Tuning a minibinder against a Streptomyces protein

The target is a Streptomyces protein annotated as containing a putative pyridoxamine 5'-phosphate oxidase domain.

Target sequence: MWMCTGATSVTARNVREEPRVHLGLPDTFDVVLLQGAAECFPDTEVPGEAAEAFAGKFGWDPRTEEGPFLYIRVVPKTVRAWRGEPELRGRLIMRDGTWLE

Starting binder: NNNASIDKLIMALNLVANLADSPKLSSKMKKRLLRLGAYYAKRKVIKMKGKISKSKRRLAIAVLNYLRKKSEDKEVKKIYKFAIKRVKKLPS

Predicted starting complex, target first:
Amino acid sequence: MWMCTGATSVTARNVREEPRVHLGLPDTFDVVLLQGAAECFPDTEVPGEAAEAFAGKFGWDPRTEEGPFLYIRVVPKTVRAWRGEPELRGRLIMRDGTWLE
Amino acid sequence: NNNASIDKLIMALNLVANLADSPKLSSKMKKRLLRLGAYYAKRKVIKMKGKISKSKRRLAIAVLNYLRKKSEDKEVKKIYKFAIKRVKKLPS
Repeated sequence: MWMCTGATSVTARNVREEPRVHLGLPDTFDVVLLQGAAECFPDTEVPGEAAEAFAGKFGWDPRTEEGPFLYIRVVPKTVRAWRGEPELRGRLIMRDGTWLE
Repeated sequence: NNNASIDKLIMALNLVANLADSPKLSSKMKKRLLRLGAYYAKRKVIKMKGKISKSKRRLAIAVLNYLRKKSEDKEVKKIYKFAIKRVKKLPS
């Protein structure tokens, strides 16, 4: 999956130092947590097909901006989703890069 | 300035968009994710005080607008629209 953020963001620095990532929506009872591997691509290195798909999806192309922006390729390994306070452990919805039923 | 806060918002919304695009997630889970993204965005934009760069503003609005269009729930769409309006009003 592909993401984009500012090249000087805290997230961009964190991925450069440690490609194993934990991404989520913190500060809610309903929490999504993704664990996986990330790789950063500046505009000059990002695959053209990925940048074009991003631009088509969002109707805006980061490569046309002064930015600078960084593309991030994330390969998910695990995904968990929590339902409020009753589901303290969350439901596993991906394991070892494979979506679960 | 709000650079760290807007960056966190952009990444969280990118995560929601990517998960909601997956054909392997049920319609029920996709609707839940879109709602979670909307409430998260609302809480973050309400707390934002200060300047953001013009390019980060445009990226945030682009992702928020995608999620708004992808949401079928009218109340969820209104929340994404609120977040878009707040990001548009932040100073540069």

All structures here are computer-generated, and every effect on binding is predicted from them rather than measured.

The first mutant is S22E, and in its presence predicted binding appears enhanced. This binder residue sits in the loop after helix 1, where serine rests against target W99. Glutamate keeps that contact and adds a hydrogen bond to the tryptophan, plausibly because its longer side chain can reach the ring NH. This mutant becomes the current lead.

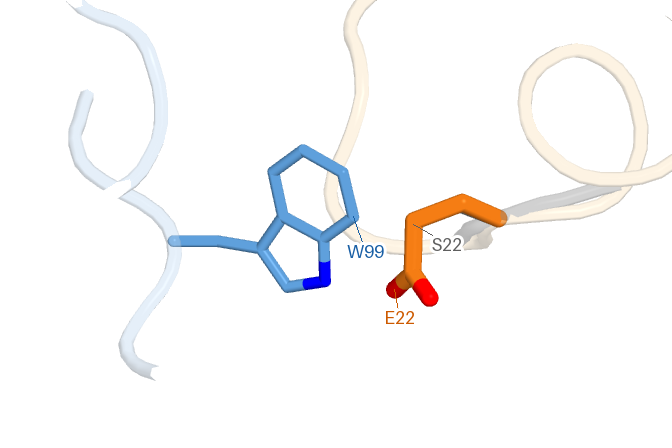
S22E beside target W99, with the old side chain in gray, the new one in orange and target residues in blue. The close-ups each come from a single predicted structure, whose polar contacts are dashed; a bond that most other predictions lack is treated as absent in the text.

My guess from the model is that D7N leaves binding unchanged. Near the start of binder helix 1, aspartate lies against target S9, while asparagine shifts toward target T5 and G6 and hydrogen bonds with both. The trade seems even, so the lead keeps D7.

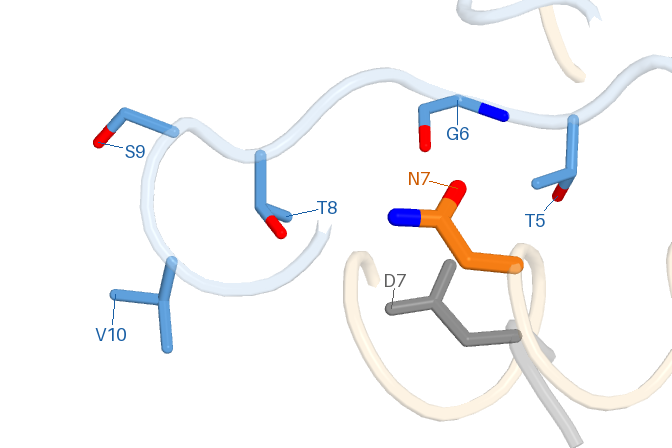
D7N with target T5, G6, T8, S9 and V10.

What A12V+R58Y is predicted to do to binding is weaken it. On helix 1, valine presses against target L25 and P26, which alanine hardly reaches. On helix 3, tyrosine keeps the arginine's contact with target W60 but cannot form its salt bridge to target E65. Binder M11 and L15 also lose hydrophobic contacts. Either substitution could be responsible, and neither is kept.

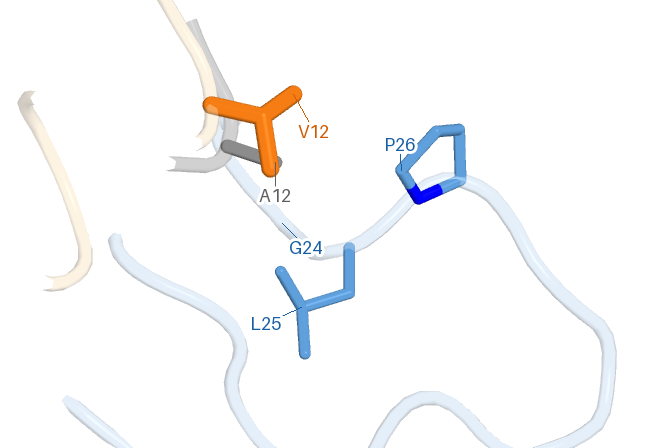
A12V with target G24, L25 and P26.

Set against the current lead, L15T+L25E is far inferior in predicted binding. Binder L15, on helix 1, nestles among target M3, L23, G24 and L34, and the smaller threonine holds on to L23 alone. In the binder's loop, glutamate at 25 only grazes target W99, where leucine lay against the ring. Both substitutions put polar groups where nonpolar surfaces met, which probably explains the drop.

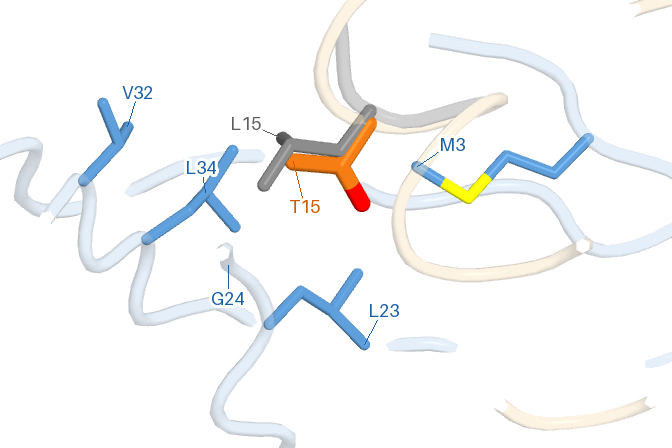
L15T with target M3, L23, G24, V32 and L34.

Given L36A+Y66Q, the binder is expected to bind no differently. Position 36, on helix 2, exchanges a contact with target D30 for one with V31. On helix 3, glutamine at 66 still touches target K57 and F58, as tyrosine did, and adds a hydrogen bond to the K57 backbone. Neither original side chain looks essential, but the lead stays as it is.

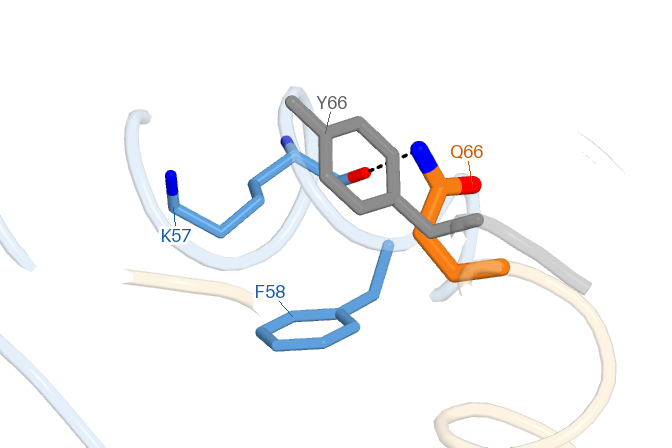
Y66Q with target K57 and F58.

With L15I, predicted binding appears diminished. Isoleucine still meets target M3, L23 and G24 but loses L34. It is as large and as greasy as leucine, so shape is the likely issue: like threonine, it branches close to the backbone and seems unable to fill the same space. L15 stays.

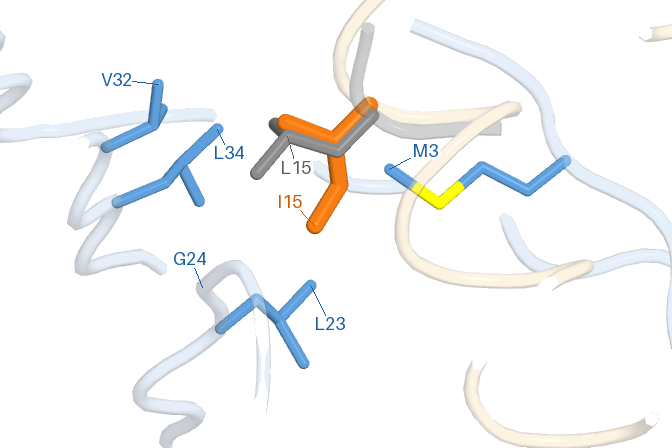
L15I with target M3, L23, G24, V32 and L34.

R32N, I would guess from the prediction, leaves binding where it was. The arginine on binder helix 2 lies along target W82 and R83, whereas asparagine only brushes target R83 and G84. Removing a positive charge near R83 may offset the lost contact. The lead keeps R32.

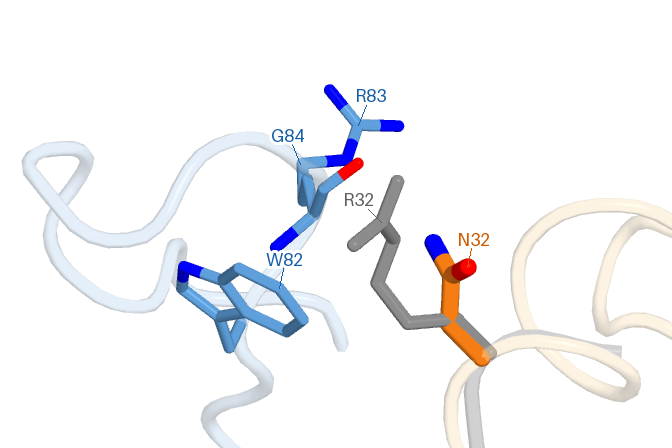
R32N with target W82, R83 and G84.

The computed effect of N18S+R58Y is to weaken binding. Serine at 18, on helix 1, still touches target M1 but loses the asparagine's hydrogen bond to the W2 backbone. Binder N14 also loses its bond to the backbone of target C4. Tyrosine at 58 contacts target W60 and E65 without a salt bridge. Both mutants carrying R58Y have fared worse, but each has a second substitution, so the cause remains open.

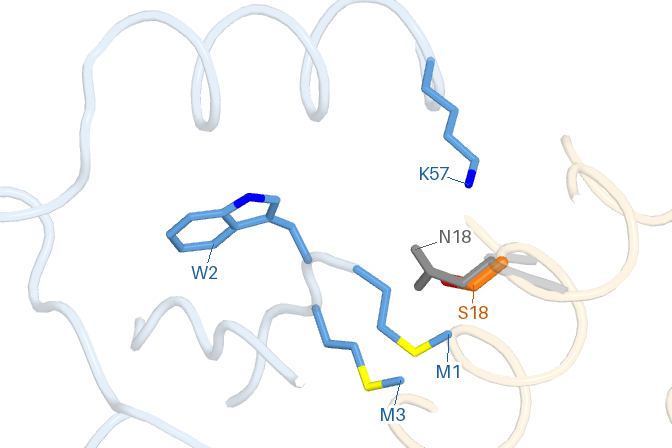
N18S with target M1, W2, M3 and K57.

Compared with the current lead, Y40Q+Y66G is about equal in modelled binding. On helix 2, tyrosine at 40 covers target L25, P26 and T28. Glutamine keeps L25 and hydrogen bonds to D27 and the P26 backbone. Glycine at 66 gives up nearly all contact with target K57 and F58, though binder K70 now reaches K57. Gains and losses may cancel, and the pair is not kept.

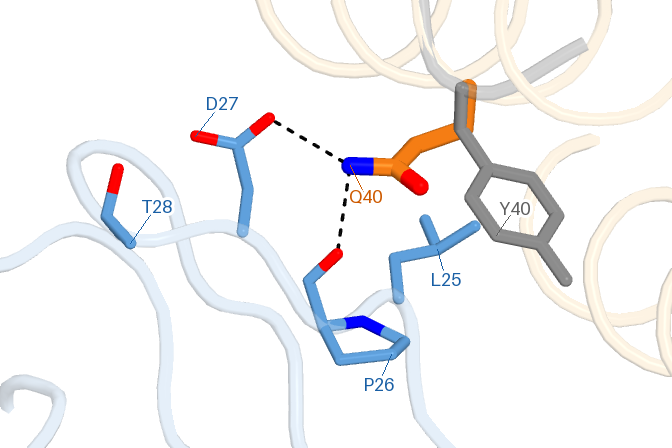
Y40Q with target L25, P26, D27 and T28.

If the binder is given R58I, the prediction is that it binds much as before. Isoleucine stays against target W60 and loses the salt bridge to E65. That bridge therefore looks dispensable, and its loss alone is unlikely to explain the R58Y mutants. The lead retains arginine.

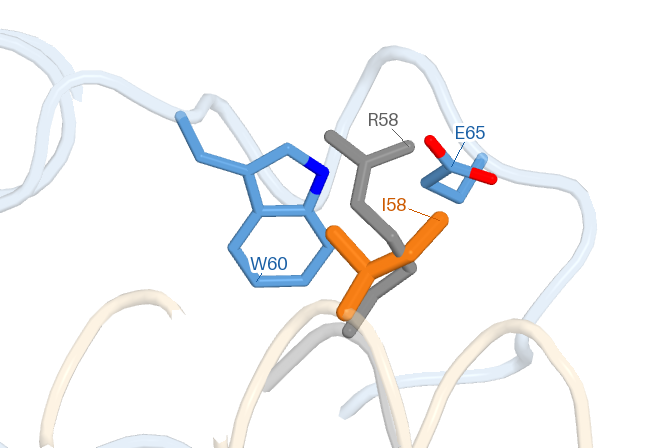
R58I with target W60 and E65.

In the presence of L19R+R32Q, predicted binding appears sharply diminished. Leucine at 19, on helix 1, touches target W99, but arginine turns to hydrogen bond with the backbone of target R80. Binder L25 loses its contact with W99 too, and E22 loses its hydrogen bond. Glutamine at 32 has no stable partner. Since R32N was tolerated, I suspect the charge at 19 disrupts this hydrophobic patch, though it is not tested alone.

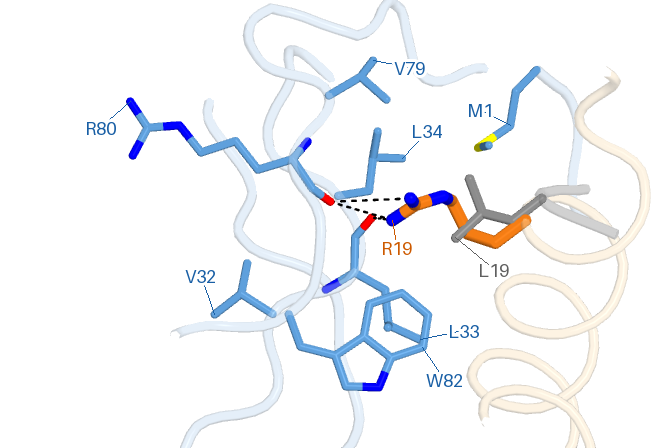
L19R with target M1, V32, L33, L34, V79, R80 and W82.

My guess, going by the model, is that N18H+L36Q makes no difference to binding. Histidine preserves the contact with target M1 and the hydrogen bond to the W2 backbone, so it appears able to stand in for asparagine. Glutamine at 36 moves the contact from target D30 to V31. The lead is unchanged.

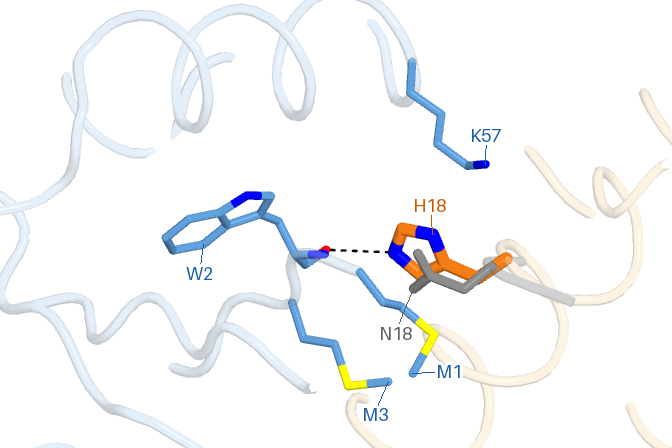
N18H with target M1, W2, M3 and K57.

What L13M+L36Q does to predicted binding is strengthen it. Position 13, on helix 1, has no lasting target contact as either leucine or methionine. Glutamine at 36 again meets target V31, while binder L19 gains target V32 and binder R32 bonds to the backbone of target W82. Those same gains appeared in the previous mutant without benefit, so the contacts do not explain the improvement. Both substitutions join S22E in the current lead.

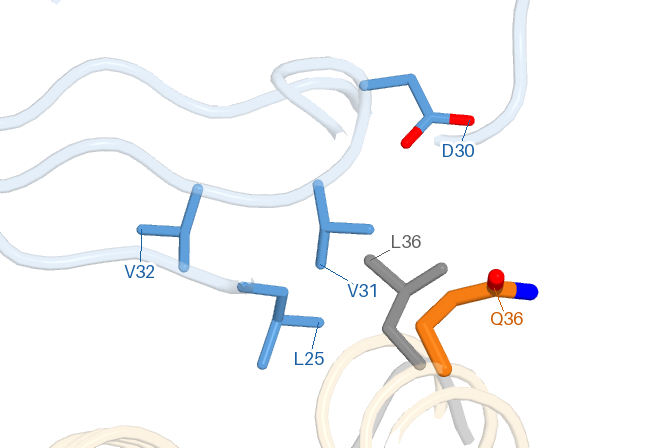
L36Q with target L25, D30, V31 and V32.

Measured against this lead only in the model, L59K binds far worse. Leucine at 59, on helix 3, fits among target C4, T5, W60 and F69. Lysine keeps only W60 and forms a salt bridge with target E65. A long, charged side chain probably suits this largely nonpolar site poorly, and the new bridge does not compensate. The substitution is dropped.

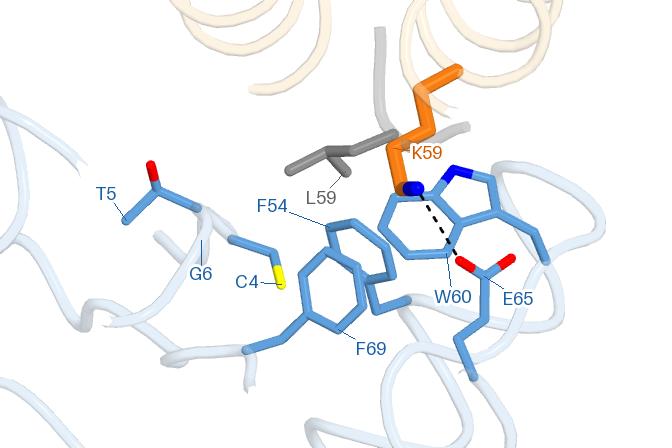
L59K with target C4, T5, G6, F54, W60, E65 and F69.

With M29F+R32T, both on helix 2, the binder is expected to bind about as well as the lead. Phenylalanine keeps the methionine's contact with target A81 and adds V32. Threonine gives up the arginine's contact with target R83 and its bond to the W82 backbone. A gain at one position could mask a loss at the other, and neither is carried forward.

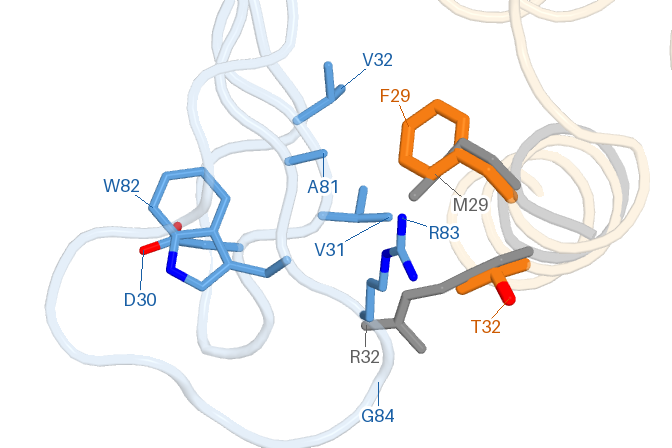
M29F+R32T with target D30, V31, V32, A81, W82, R83 and G84.

Under N14I+L59N, predicted binding appears unaffected, although the binder shifts on the target. Isoleucine at 14, on helix 1, cannot make the asparagine's hydrogen bond to the target C4 backbone, but it keeps M3 and reaches F54 and F58. Asparagine at 59 leaves target C4, T5 and F69 and hydrogen bonds to W60 and E65. New packing at 14 may make up for what 59 loses. The lead stands.

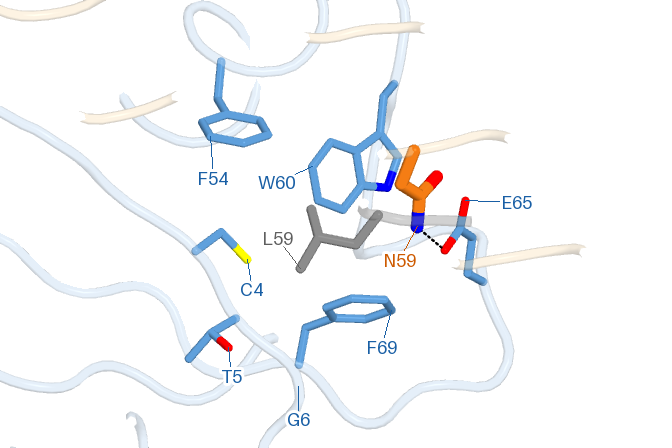
L59N with target C4, T5, G6, F54, W60, E65 and F69.

My guess from the computed complex is that N18P+R32K greatly weakens binding. Lysine at 32 keeps the bond to the target W82 backbone and trades R83 for V31. Proline at 18 still touches target M1 but loses the bond to the W2 backbone, and it tends to distort helices. Proline is the likelier cause, given how tolerant position 32 has been, though the pair does not isolate it.

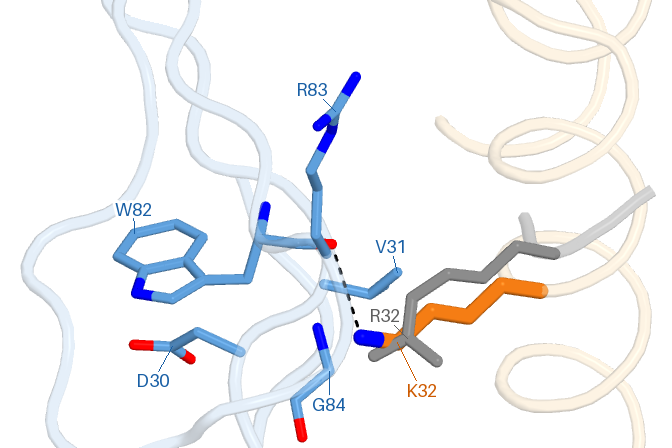
R32K with target D30, V31, W82, R83 and G84.

The predicted effect of N14Q+L59H is to strengthen binding. Glutamine at 14 preserves both the contact with target M3 and the bond to the C4 backbone. Histidine at 59 loses target T5 but, unlike lysine or asparagine, stays against C4, W60 and F69. Its flat ring may suit those aromatic neighbors, but the contacts offer no clear reason for the gain, and neither substitution can take sole credit. Both are kept.

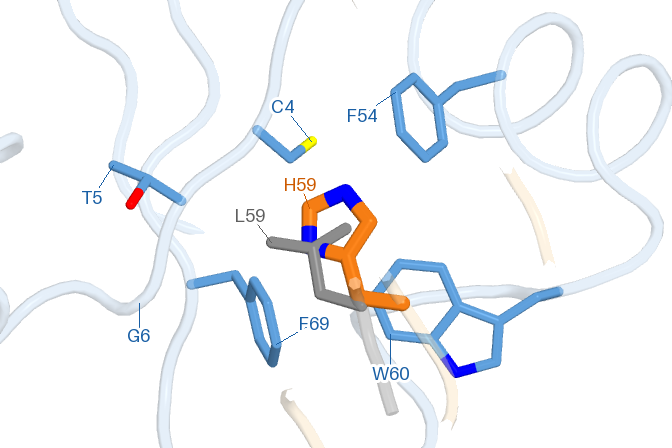
L59H with target C4, T5, G6, F54, W60 and F69.

The best design is therefore L13M+N14Q+S22E+L36Q+L59H. It has a confidently modelled interface and is predicted to bind far better than the starting binder.

Final binder: NNNASIDKLIMAMQLVANLADEPKLSSKMKKRLLRQGAYYAKRKVIKMKGKISKSKRRHAIAVLNYLRKKSEDKEVKKIYKFAIKRVKKLPS

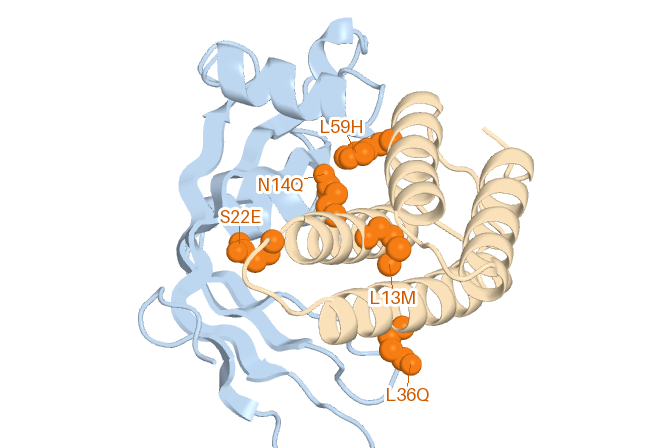
The final complex, with the target in pale blue, the binder in pale orange and side chains that differ from the start as orange spheres.

For this target, the predictions favor a well-fitted hydrophobic center on binder helix 1. Leucine at 15 is preferred against target M3, L23, G24 and L34, and even isoleucine falls short. Beside it, the favored designs have side chains at 14 and 18 that hydrogen bond to the backbone of target C4 and W2: asparagine or glutamine at 14, and asparagine or histidine at 18. Around target V32 and W99, the predictions favor leucines at binder 19 and 25, with glutamate at 22. On helix 3, they favor leucine or histidine at 59, against target C4, W60 and F69.

Binder positions 7, 32, 36, 40, 58 and 66 look more forgiving, and extra hydrogen bonds or salt bridges are no guarantee of better predicted binding. The models argue against lysine at 59 and against isoleucine or threonine at 15. On the weaker evidence of paired substitutions, they also discourage charges at 19 or 25, serine or proline at 18, valine at 12 and tyrosine at 58.